# Reshaping an antibody interface with a PIN domain

The target is a PIN domain-containing protein from Cyanophyceae. Its binding site is mostly helical and mixes charged, polar and hydrophobic side chains.

Target sequence: MKAIFADTFYWIALINSRDTWHLRAIEVSQELSNSPLIISDGIIDELFAYSSKRGDLMRLKVSELYKIFLKDPNIQIIFYTPEIRQKGIDLYEQRPDKGYSLVDCISMVIMKEIGISEVLTNDKHFAQEGFTILFPE

Starting antibody Fv: VH: EVQLVESGGGLIQPGGSLRLSCVVSGFTISKYYMSWIRQAPGKGLEWVSVIFDSGNTNYADSVKGRFTISRDSSQNTLYLQMNSLRAEDTAVYYCARGYMVPIAWGQGTLVTVSS VL: DIQMTQSPSPLSASVGDRVTITCQASQDVAFFFNWYQQKPGKAPKLLIHDAFDLQAGVPSRFSGSGSGTDFTFTISSLQPEDIATYYCQQAFSSPITFGGGTKVEIK

Co-folded model of the target and the binder:
């Protein structure tokens, strides 16, 4: 089973029932139930930030999702090191004409270092850097 | 408007075969996960099979090796080929759009397996 | 497989009553949990997904709560058209599984 990076987009689609990708993300999660998923602490931080002002129910869903991250043996959390963060900042600086966030840049660095090419996102920035996005349309 | 219409149910003897059809309208069948879900008389609901948009399939253990789910995208139709039927397969069979969240359902077709 | 234990079954109540149905999953399913209504002779209809979220067009007297293993479905004021059997369903892992159903009747 090839590992797959799970971007913030994917987790938001799972928890937000008004997201246009919501039902698709739920179904995709079943197809991937045995695939190793990689996330970073940056993805976790973005997810909690997203939910912060979206009501008690959204905050509950994110907290429940985090419990799954800790319990599911198929989900691996990669914690930022100073080295990984600096490599992400270097990529951010090397692409001054792109709108990449630092979290995207660090995610791309993690993917290259672990040797994974597929990402659960609709974000074209990953495709621009040669990754295969799994929500292209 | 989304519609799903099942057909092909009937009375069959144990060991027999039957093919169910589900004609859908209001969406393109190949773009969605499609499921068969059954309900034995006076009983609850039981998932039977799913076909993913990729064309991959999965089955409940109770029907694995006997039932085959398929689709024909040109006719917007879902099928369930049921072989080696048993008395415990007696149920109303529903066609549904989705798997983890079966959101739209047909009205069902009754399959009775009886000597 | 994840077993779903639903209670009560059956349930009798008067028009205007608050109706509560409970469902217990044999494993933690977080919020991946659905509720269906099935009227006699009809297919099931999805009312609530993600434990809490009403489908479009579903009256606000219906609500869901819970997470993990214990889930509750509530009709705040029972109406005659709510006579049906209600099913819970976990959406956490394959195979999806349903509760045994709660038939709601008017006294």
């Amino acid at each position: 089973m090839k590992a797959i990076f799970a971007d913030t987009f994917y987790w938001i689609a799972l928890i937000n029932s008004r997201d246009t990708w919501h039902l698709r993300a739920i179904e995709v999660s079943q197809e991937l139930s045995n695939s190793p998923l990689i996330i970073s602490d940056g993805i976790i931080d973005e997810l909690f930030a997203y939910s912060s002002k979206r009501g008690d129910l959204m905050r509950l869903k994110v907290s429940e999702l985090y419990k799954i991250f800790l319990k599911d043996p198929n989900i691996q959390i990669i914690f930022y090191t100073p080295e990984i963060r600096q490599k992400g900042i270097d990529l951010y600086e090397q692409r001054p004409d792109k709108g990449y966030s630092l979290v995207d840049c660090i995610s791309m660095v993690i993917m290259k270092e672990i040797g994974i090419s597929e990402v659960l996102t609709n974000d074209k920035h990953f495709a621009q850097e040669g990754f295969t996005i799994l929500f292209p349309e | 408007e989304v519609q799903l219409v099942e057909s092909g149910g009937g009375l069959i003897q144990p060991g027999g075969s039957l093919r169910l059809s589900c004609v859908v309208s209001g969406f393109t069948i190949s773009k969605y996960y499609m499921s068969w879900i059954r309900q034995a008389p006076g009983k609850g609901l039981e998932w039977v099979s799913v076909i993913f948009d990729s064309g991959n399939t999965n089955y409940a253990d109770s029907v694995k090796g006997r039932f085959t789910i398929s689709r024909d995208s040109s006719q917007n139709t879902l099928y369930l080929q049921m072989n080696s039927l048993r008395a415990e397969d007696t149920a109303v069979y529903y066609c549904a759009r989705g798997y983890m969240v079966p959101i739209a359902w047909g009205q069902g077709t009754l399959v009775t397996v009886s000597s | 497989d994840i077993q779903m234990t639903q209670s009560p079954s059956p349930l009798s109540a008067s028009v205007g009553d608050r109706v509560t149905i409970t469902c217990q999953a044999s494993q933690d399913v977080a919020f991946f949990f659905n509720w269906y209504q099935q009227k006699p002779g009809k297919a099931p209809k999805l009312l609530i997904h993600d434990a809490f979220d009403l489908q479009a067009g579903v009256p606000s007297r219906f609500s869901g709560s819970g997470s993990g293993t214990d889930f509750t479905f509530t009709i705040s004021s029972l109406q005659p058209e709510d006579i049906a059997t209600y099913y819970c369903q976990q959406a956490f892992s394959s195979p999806i599984t349903f509760g045994g159903g709660t038939k709601v009747e008017i006294k």

All structures are computed, and each swap's effect is inferred from the modelled interface rather than measured. Numbering is sequential along each chain. Antibody residues are marked heavy-chain or light-chain, and the parent sequence is the best design so far.

## Variant 1

Swapping heavy-chain glycine 98 to tyrosine and light-chain phenylalanine 52 to asparagine is predicted to weaken binding greatly. The glycine grazes target Glu27, and the phenylalanine rests against target Leu57 and Leu60. The variant cannot be placed reliably; crowding or lost hydrophobic contact could be responsible. Neither swap is kept.

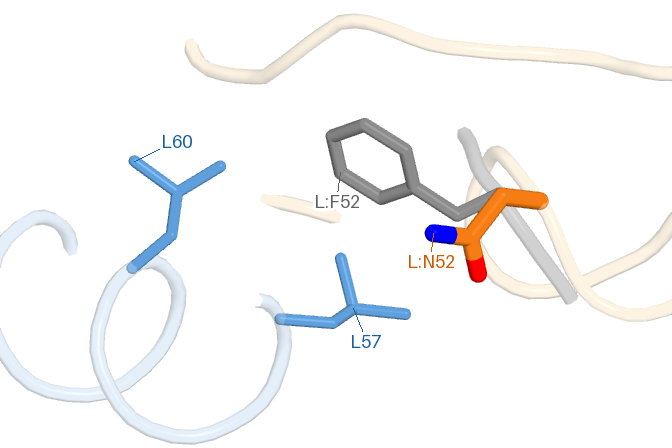
Light-chain phenylalanine 52 (old, gray) to asparagine (new, orange), overlaid on the parent's pose beside target Leu57 and Leu60 (blue). Each close-up shows one of several predicted models, with close polar atoms joined by dashes; a bond that most other predictions lack is treated as absent in the text.

## Variant 2

With heavy-chain phenylalanine 52 to tryptophan and aspartate 53 to arginine, predicted affinity increases. The larger ring settles against target Glu31, which also gains a hydrogen bond from heavy-chain Ser54. Arginine trades a salt bridge with target Arg24 for one with Glu137, and lies against Arg24 despite their like charges. Better packing or removing a negative charge near Glu31 may help. Both swaps enter the parent sequence.

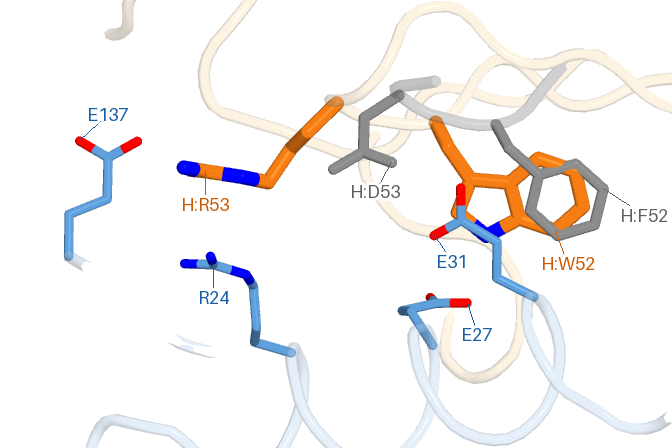
Heavy-chain phenylalanine 52 to tryptophan and aspartate 53 to arginine, with target Arg24, Glu31 and Glu137.

## Variant 3

Changing light-chain phenylalanine 31 to leucine sharply decreases predicted affinity. The ring contacts target Ile15, Lys61 and Glu64, and without it no dependable pose emerges. Leucine may be too small to cover this patch, so phenylalanine stays.

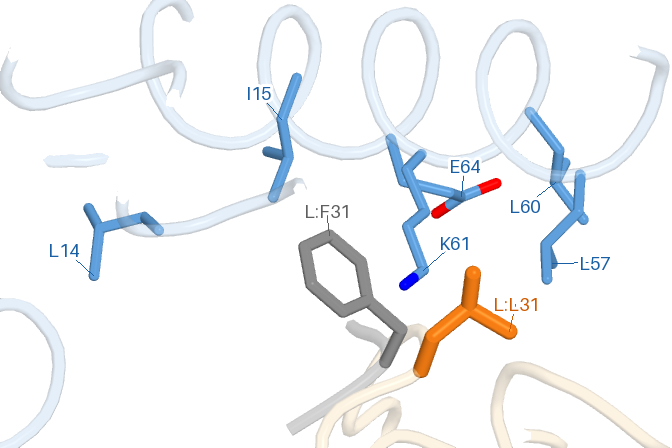
Light-chain phenylalanine 31 to leucine, near target Ile15, Lys61 and Glu64.

## Variant 4

Heavy-chain asparagine 56 to leucine leaves predicted affinity about the same. A hydrogen bond to target Glu31 disappears, suggesting that it is dispensable. The parent sequence stands.

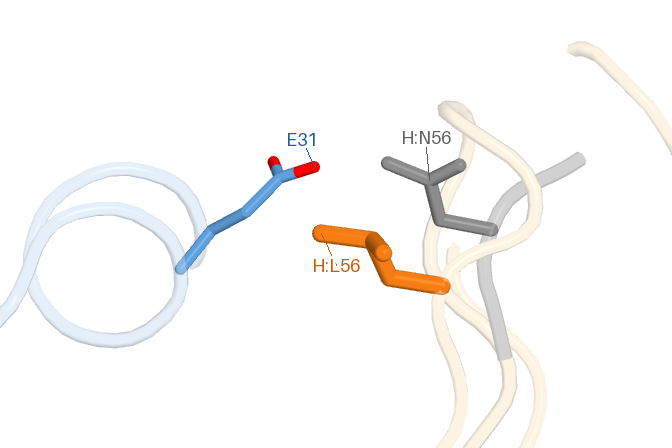
Heavy-chain asparagine 56 to leucine, beside target Glu31.

## Variant 5

Heavy-chain methionine 100 to glycine is predicted to strengthen binding. Side-chain packing against target Ile26, Glu27 and Gln30 goes, but the backbone hydrogen bond to Glu27 survives, and heavy-chain Val101 adds another. Glycine may let the loop fit the helix more closely. It is carried forward.

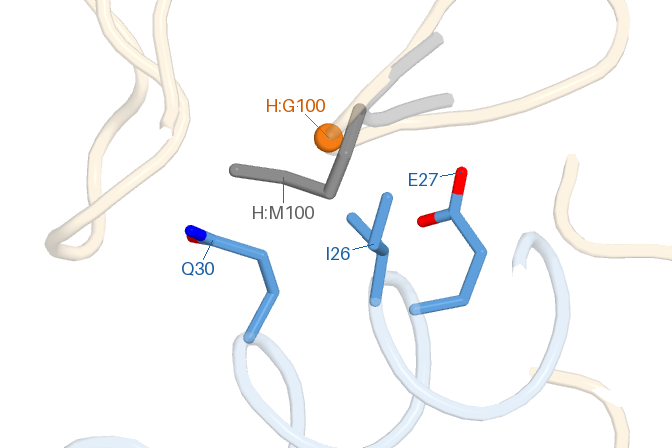
Heavy-chain methionine 100 to glycine, with target Ile26, Glu27 and Gln30.

## Variant 6

Together, heavy-chain isoleucine 29 to valine, tyrosine 33 to alanine and asparagine 58 to lysine increase predicted affinity. Alanine keeps the tyrosine's contact with target Glu27 and adds a backbone hydrogen bond, while heavy-chain residues 99 to 101 lose theirs. Heavy-chain Trp52 now also lies against Glu27, perhaps given room by alanine. The other swapped positions make no lasting target contact, but may still contribute. All three swaps are kept.

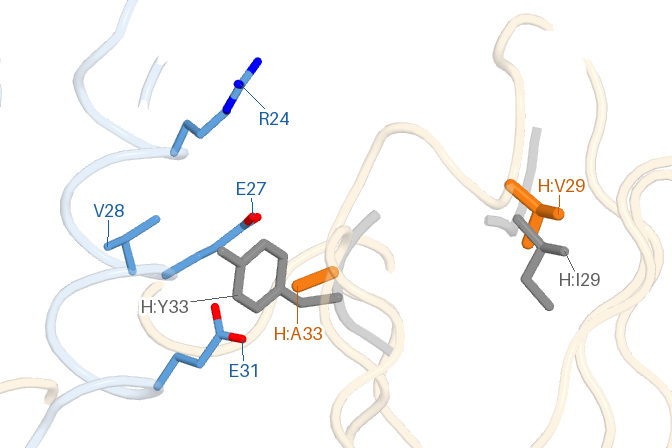
Heavy-chain tyrosine 33 to alanine and isoleucine 29 to valine, near target Arg24, Glu27 and Glu31.

## Variant 7

Heavy-chain alanine 33 to phenylalanine, tryptophan 52 to glutamine and arginine 53 to valine are predicted to weaken binding substantially. Phenylalanine loses the backbone bond to target Glu27, glutamine keeps only the Glu31 contact, and valine reaches neither Arg24 nor Glu137. These losses may add up, and the variant is dropped.

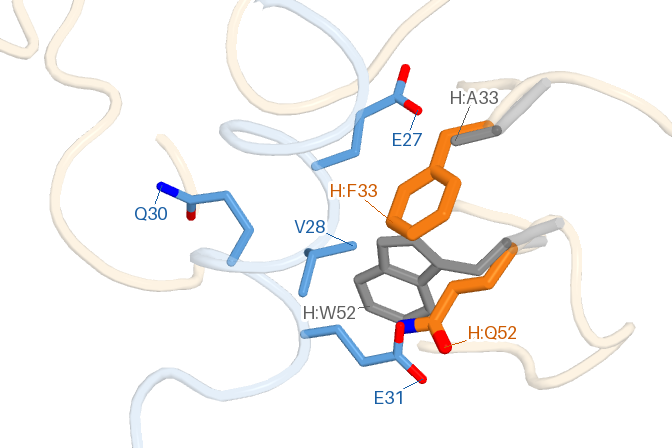
Heavy-chain tryptophan 52 to glutamine and alanine 33 to phenylalanine, with target Glu27, Gln30 and Glu31.

## Variant 8

After light-chain serine 94 to asparagine, predicted affinity holds steady. Asparagine hydrogen-bonds to target Ser33 and the Gln30 backbone, replacing serine's contacts with Gln30. Losses elsewhere, including the salt bridge to target Glu137, may offset this. Serine remains.

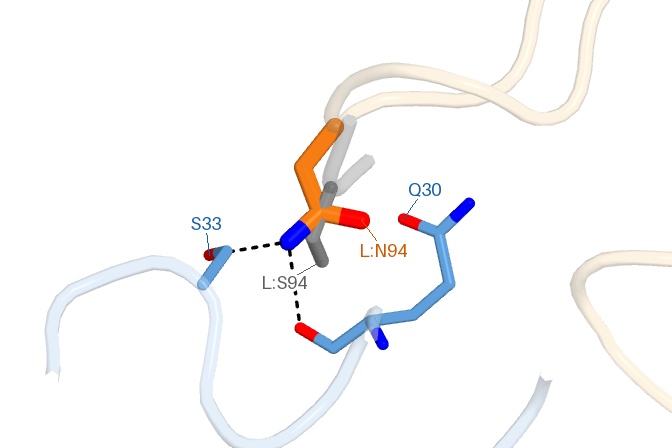
Light-chain serine 94 to asparagine, beside target Gln30 and Ser33.

## Variant 9

Light-chain phenylalanine 32 to histidine, histidine 49 to phenylalanine and phenylalanine 52 to leucine hardly alter predicted affinity. Contact with target Leu14 fades, contact with Ser17 grows, and the new leucine reaches Leu57 but not Leu60. Gains and losses may cancel. None is retained.

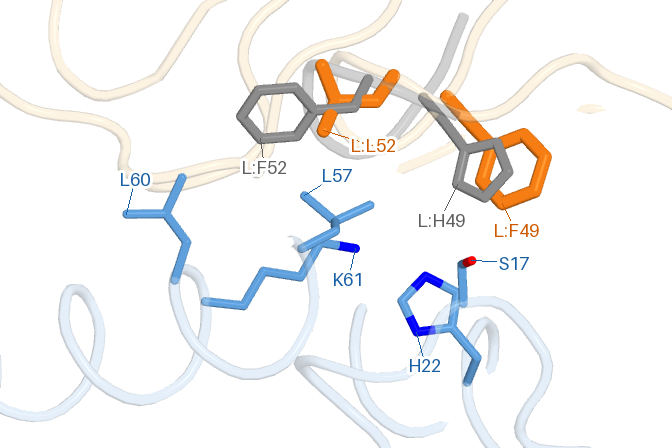
Light-chain phenylalanine 52 to leucine and histidine 49 to phenylalanine, with target Ser17, Leu57 and Leu60.

## Variant 10

Light-chain alanine 91 to arginine has little effect on predicted binding. The backbone bond to target Gln30 persists and arginine adds packing against Ile26, possibly balanced by losing the Glu137 salt bridge elsewhere. Alanine stays.

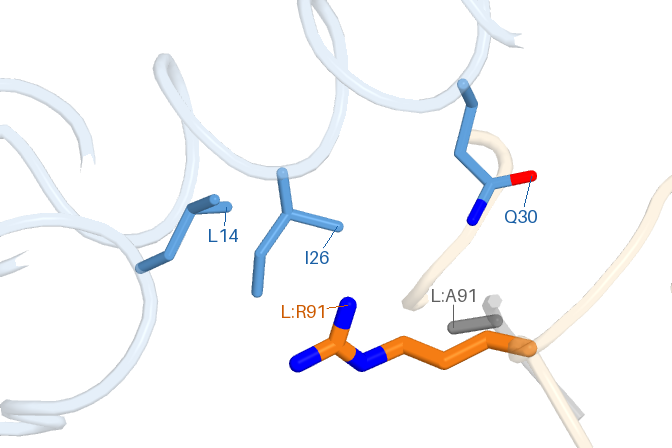
Light-chain alanine 91 to arginine, near target Leu14, Ile26 and Gln30.

## Variant 11

On its own, heavy-chain tryptophan 52 to glutamine decreases predicted affinity. Tryptophan spans target Glu27, Gln30 and Glu31 and hydrogen-bonds to the Glu27 backbone, whereas glutamine touches only Glu31. The broad ring probably suits the aliphatic stems of these polar side chains, and it remains.

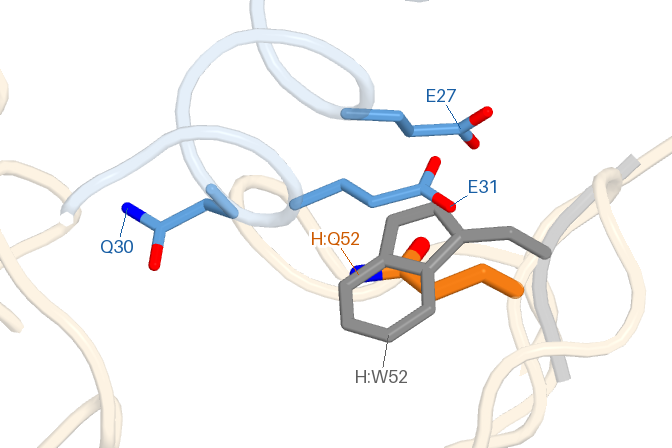
Heavy-chain tryptophan 52 to glutamine, with target Glu27, Gln30 and Glu31.

## Variant 12

Heavy-chain asparagine 56 to lysine and tyrosine 99 to phenylalanine, with light-chain phenylalanine 92 to isoleucine, leave predicted affinity essentially unchanged. Lysine shifts the hydrogen bond with target Glu31 to that residue's backbone, and the new phenylalanine still lies against Gln30. Isoleucine loses target Ile68 but keeps the backbone bond to Gln30. Preserving most contacts may explain the tie, and the parent sequence stands.

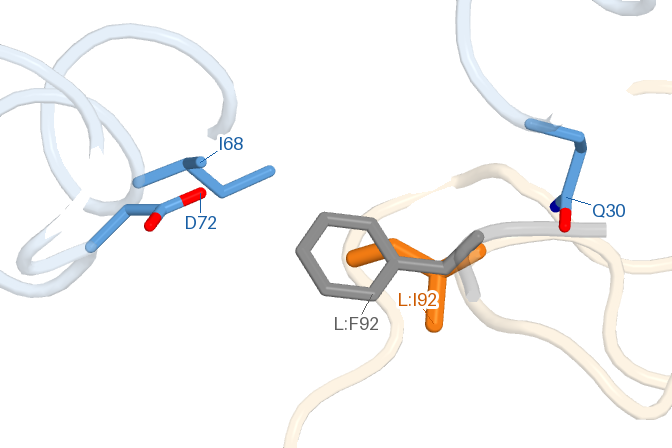
Light-chain phenylalanine 92 to isoleucine, near target Gln30, Ile68 and Asp72.

## Variant 13

Heavy-chain glycine 100 to aspartate, with light-chain phenylalanine 31 to asparagine and serine 93 to aspartate, is predicted to weaken binding severely. No trustworthy pose results. Losing the ring against target Ile15 and Lys61 echoes variant 3, and the new acids may also be repelled by nearby target glutamates. All are discarded.

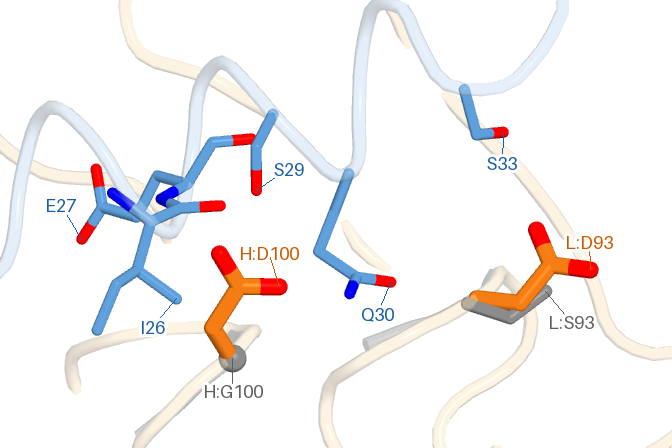
Heavy-chain glycine 100 to aspartate and light-chain serine 93 to aspartate, overlaid on the parent's pose near target Glu27 and Gln30.

## Variant 14

With heavy-chain arginine 53 to glutamate, predicted affinity stays level. A salt bridge to target Arg24 replaces the one to Glu137, so either charge apparently finds a partner. Arginine is retained.

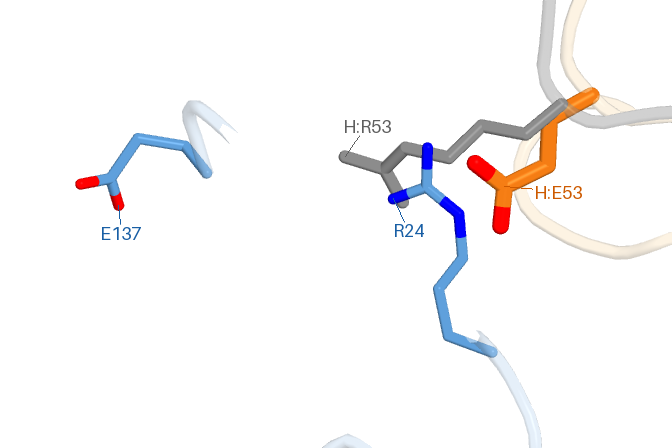
Heavy-chain arginine 53 to glutamate, with target Arg24 and Glu137.

## Variant 15

Light-chain isoleucine 96 to valine increases predicted affinity. Both side chains only brush target Gln30, so direct contacts do not explain this. Heavy-chain residues 99 to 101 regain backbone bonds to target Glu27 while heavy-chain Ala33 loses its own, suggesting an indirect adjustment of the loops. Valine joins the parent sequence.

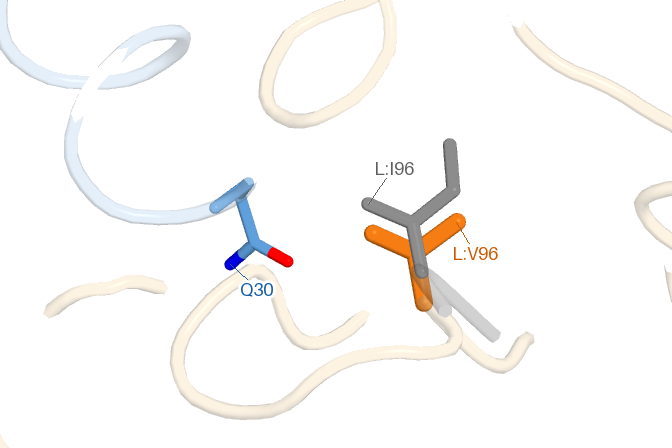
Light-chain isoleucine 96 to valine, beside target Gln30.

## Variant 16

Light-chain phenylalanine 33 to leucine makes no appreciable difference to predicted affinity. Neither residue consistently touches the target, although light-chain Phe32 regains contact with target Leu14. The swap is not kept.

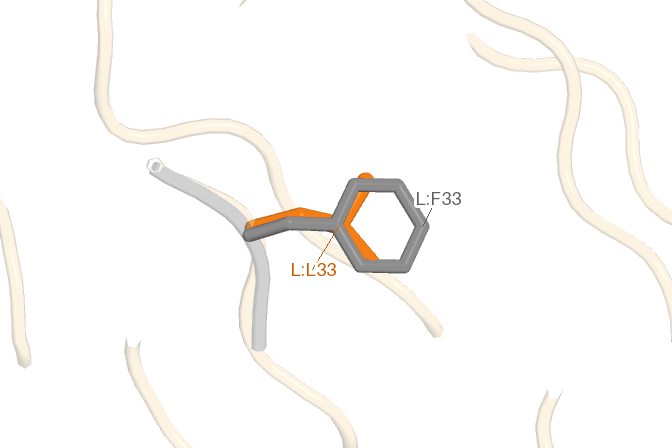
Light-chain phenylalanine 33 to leucine, with no target residue near enough to draw.

## The resulting design

Variant 15 is the best overall, with predicted affinity far above that of the start. It accumulates the swaps of variants 2, 5, 6 and 15.

Final sequence: VH: EVQLVESGGGLIQPGGSLRLSCVVSGFTVSKYAMSWIRQAPGKGLEWVSVIWRSGNTKYADSVKGRFTISRDSSQNTLYLQMNSLRAEDTAVYYCARGYGVPIAWGQGTLVTVSS VL: DIQMTQSPSPLSASVGDRVTITCQASQDVAFFFNWYQQKPGKAPKLLIHDAFDLQAGVPSRFSGSGSGTDFTFTISSLQPEDIATYYCQQAFSSPVTFGGGTKVEIK

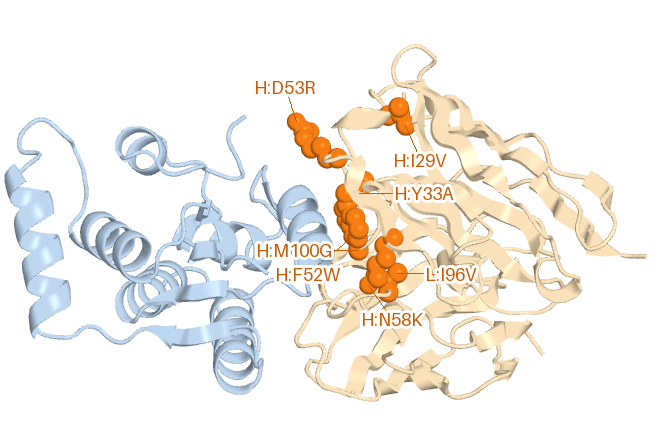
The final complex, with the target pale blue, the antibody pale orange and changed side chains as orange spheres.

## What this target wants

The predictions favor a close fit along the target helix bearing Glu27, Gln30 and Glu31. Heavy-chain Trp52 supplies a broad aromatic face, while the backbone of heavy-chain residues 99 to 101 hydrogen-bonds to Glu27. Smaller side chains appear to assist: glycine at heavy-chain 100, valine at light-chain 96 and possibly alanine at heavy-chain 33, which is never tested alone.

Across the rest of the site, the models favor an aromatic ring at light-chain 31, against target Ile15, Lys61 and Glu64. A hydrophobic residue at light-chain 52 seems suited to target Leu57, though the evidence comes from combined swaps. Light-chain Asp50 and Asp53 form salt bridges with target Lys61, and light-chain Asp28 with target Lys71, but their importance is untested.

Heavy-chain 53 accepts either charge, and heavy-chain 56 and light-chain 33, 91 and 94 tolerate the swaps tried. The predictions argue against shrinking heavy-chain Trp52 or light-chain Phe31 and, less certainly, against adding bulk or negative charge at heavy-chain Gly98 and Gly100, close to target Glu27.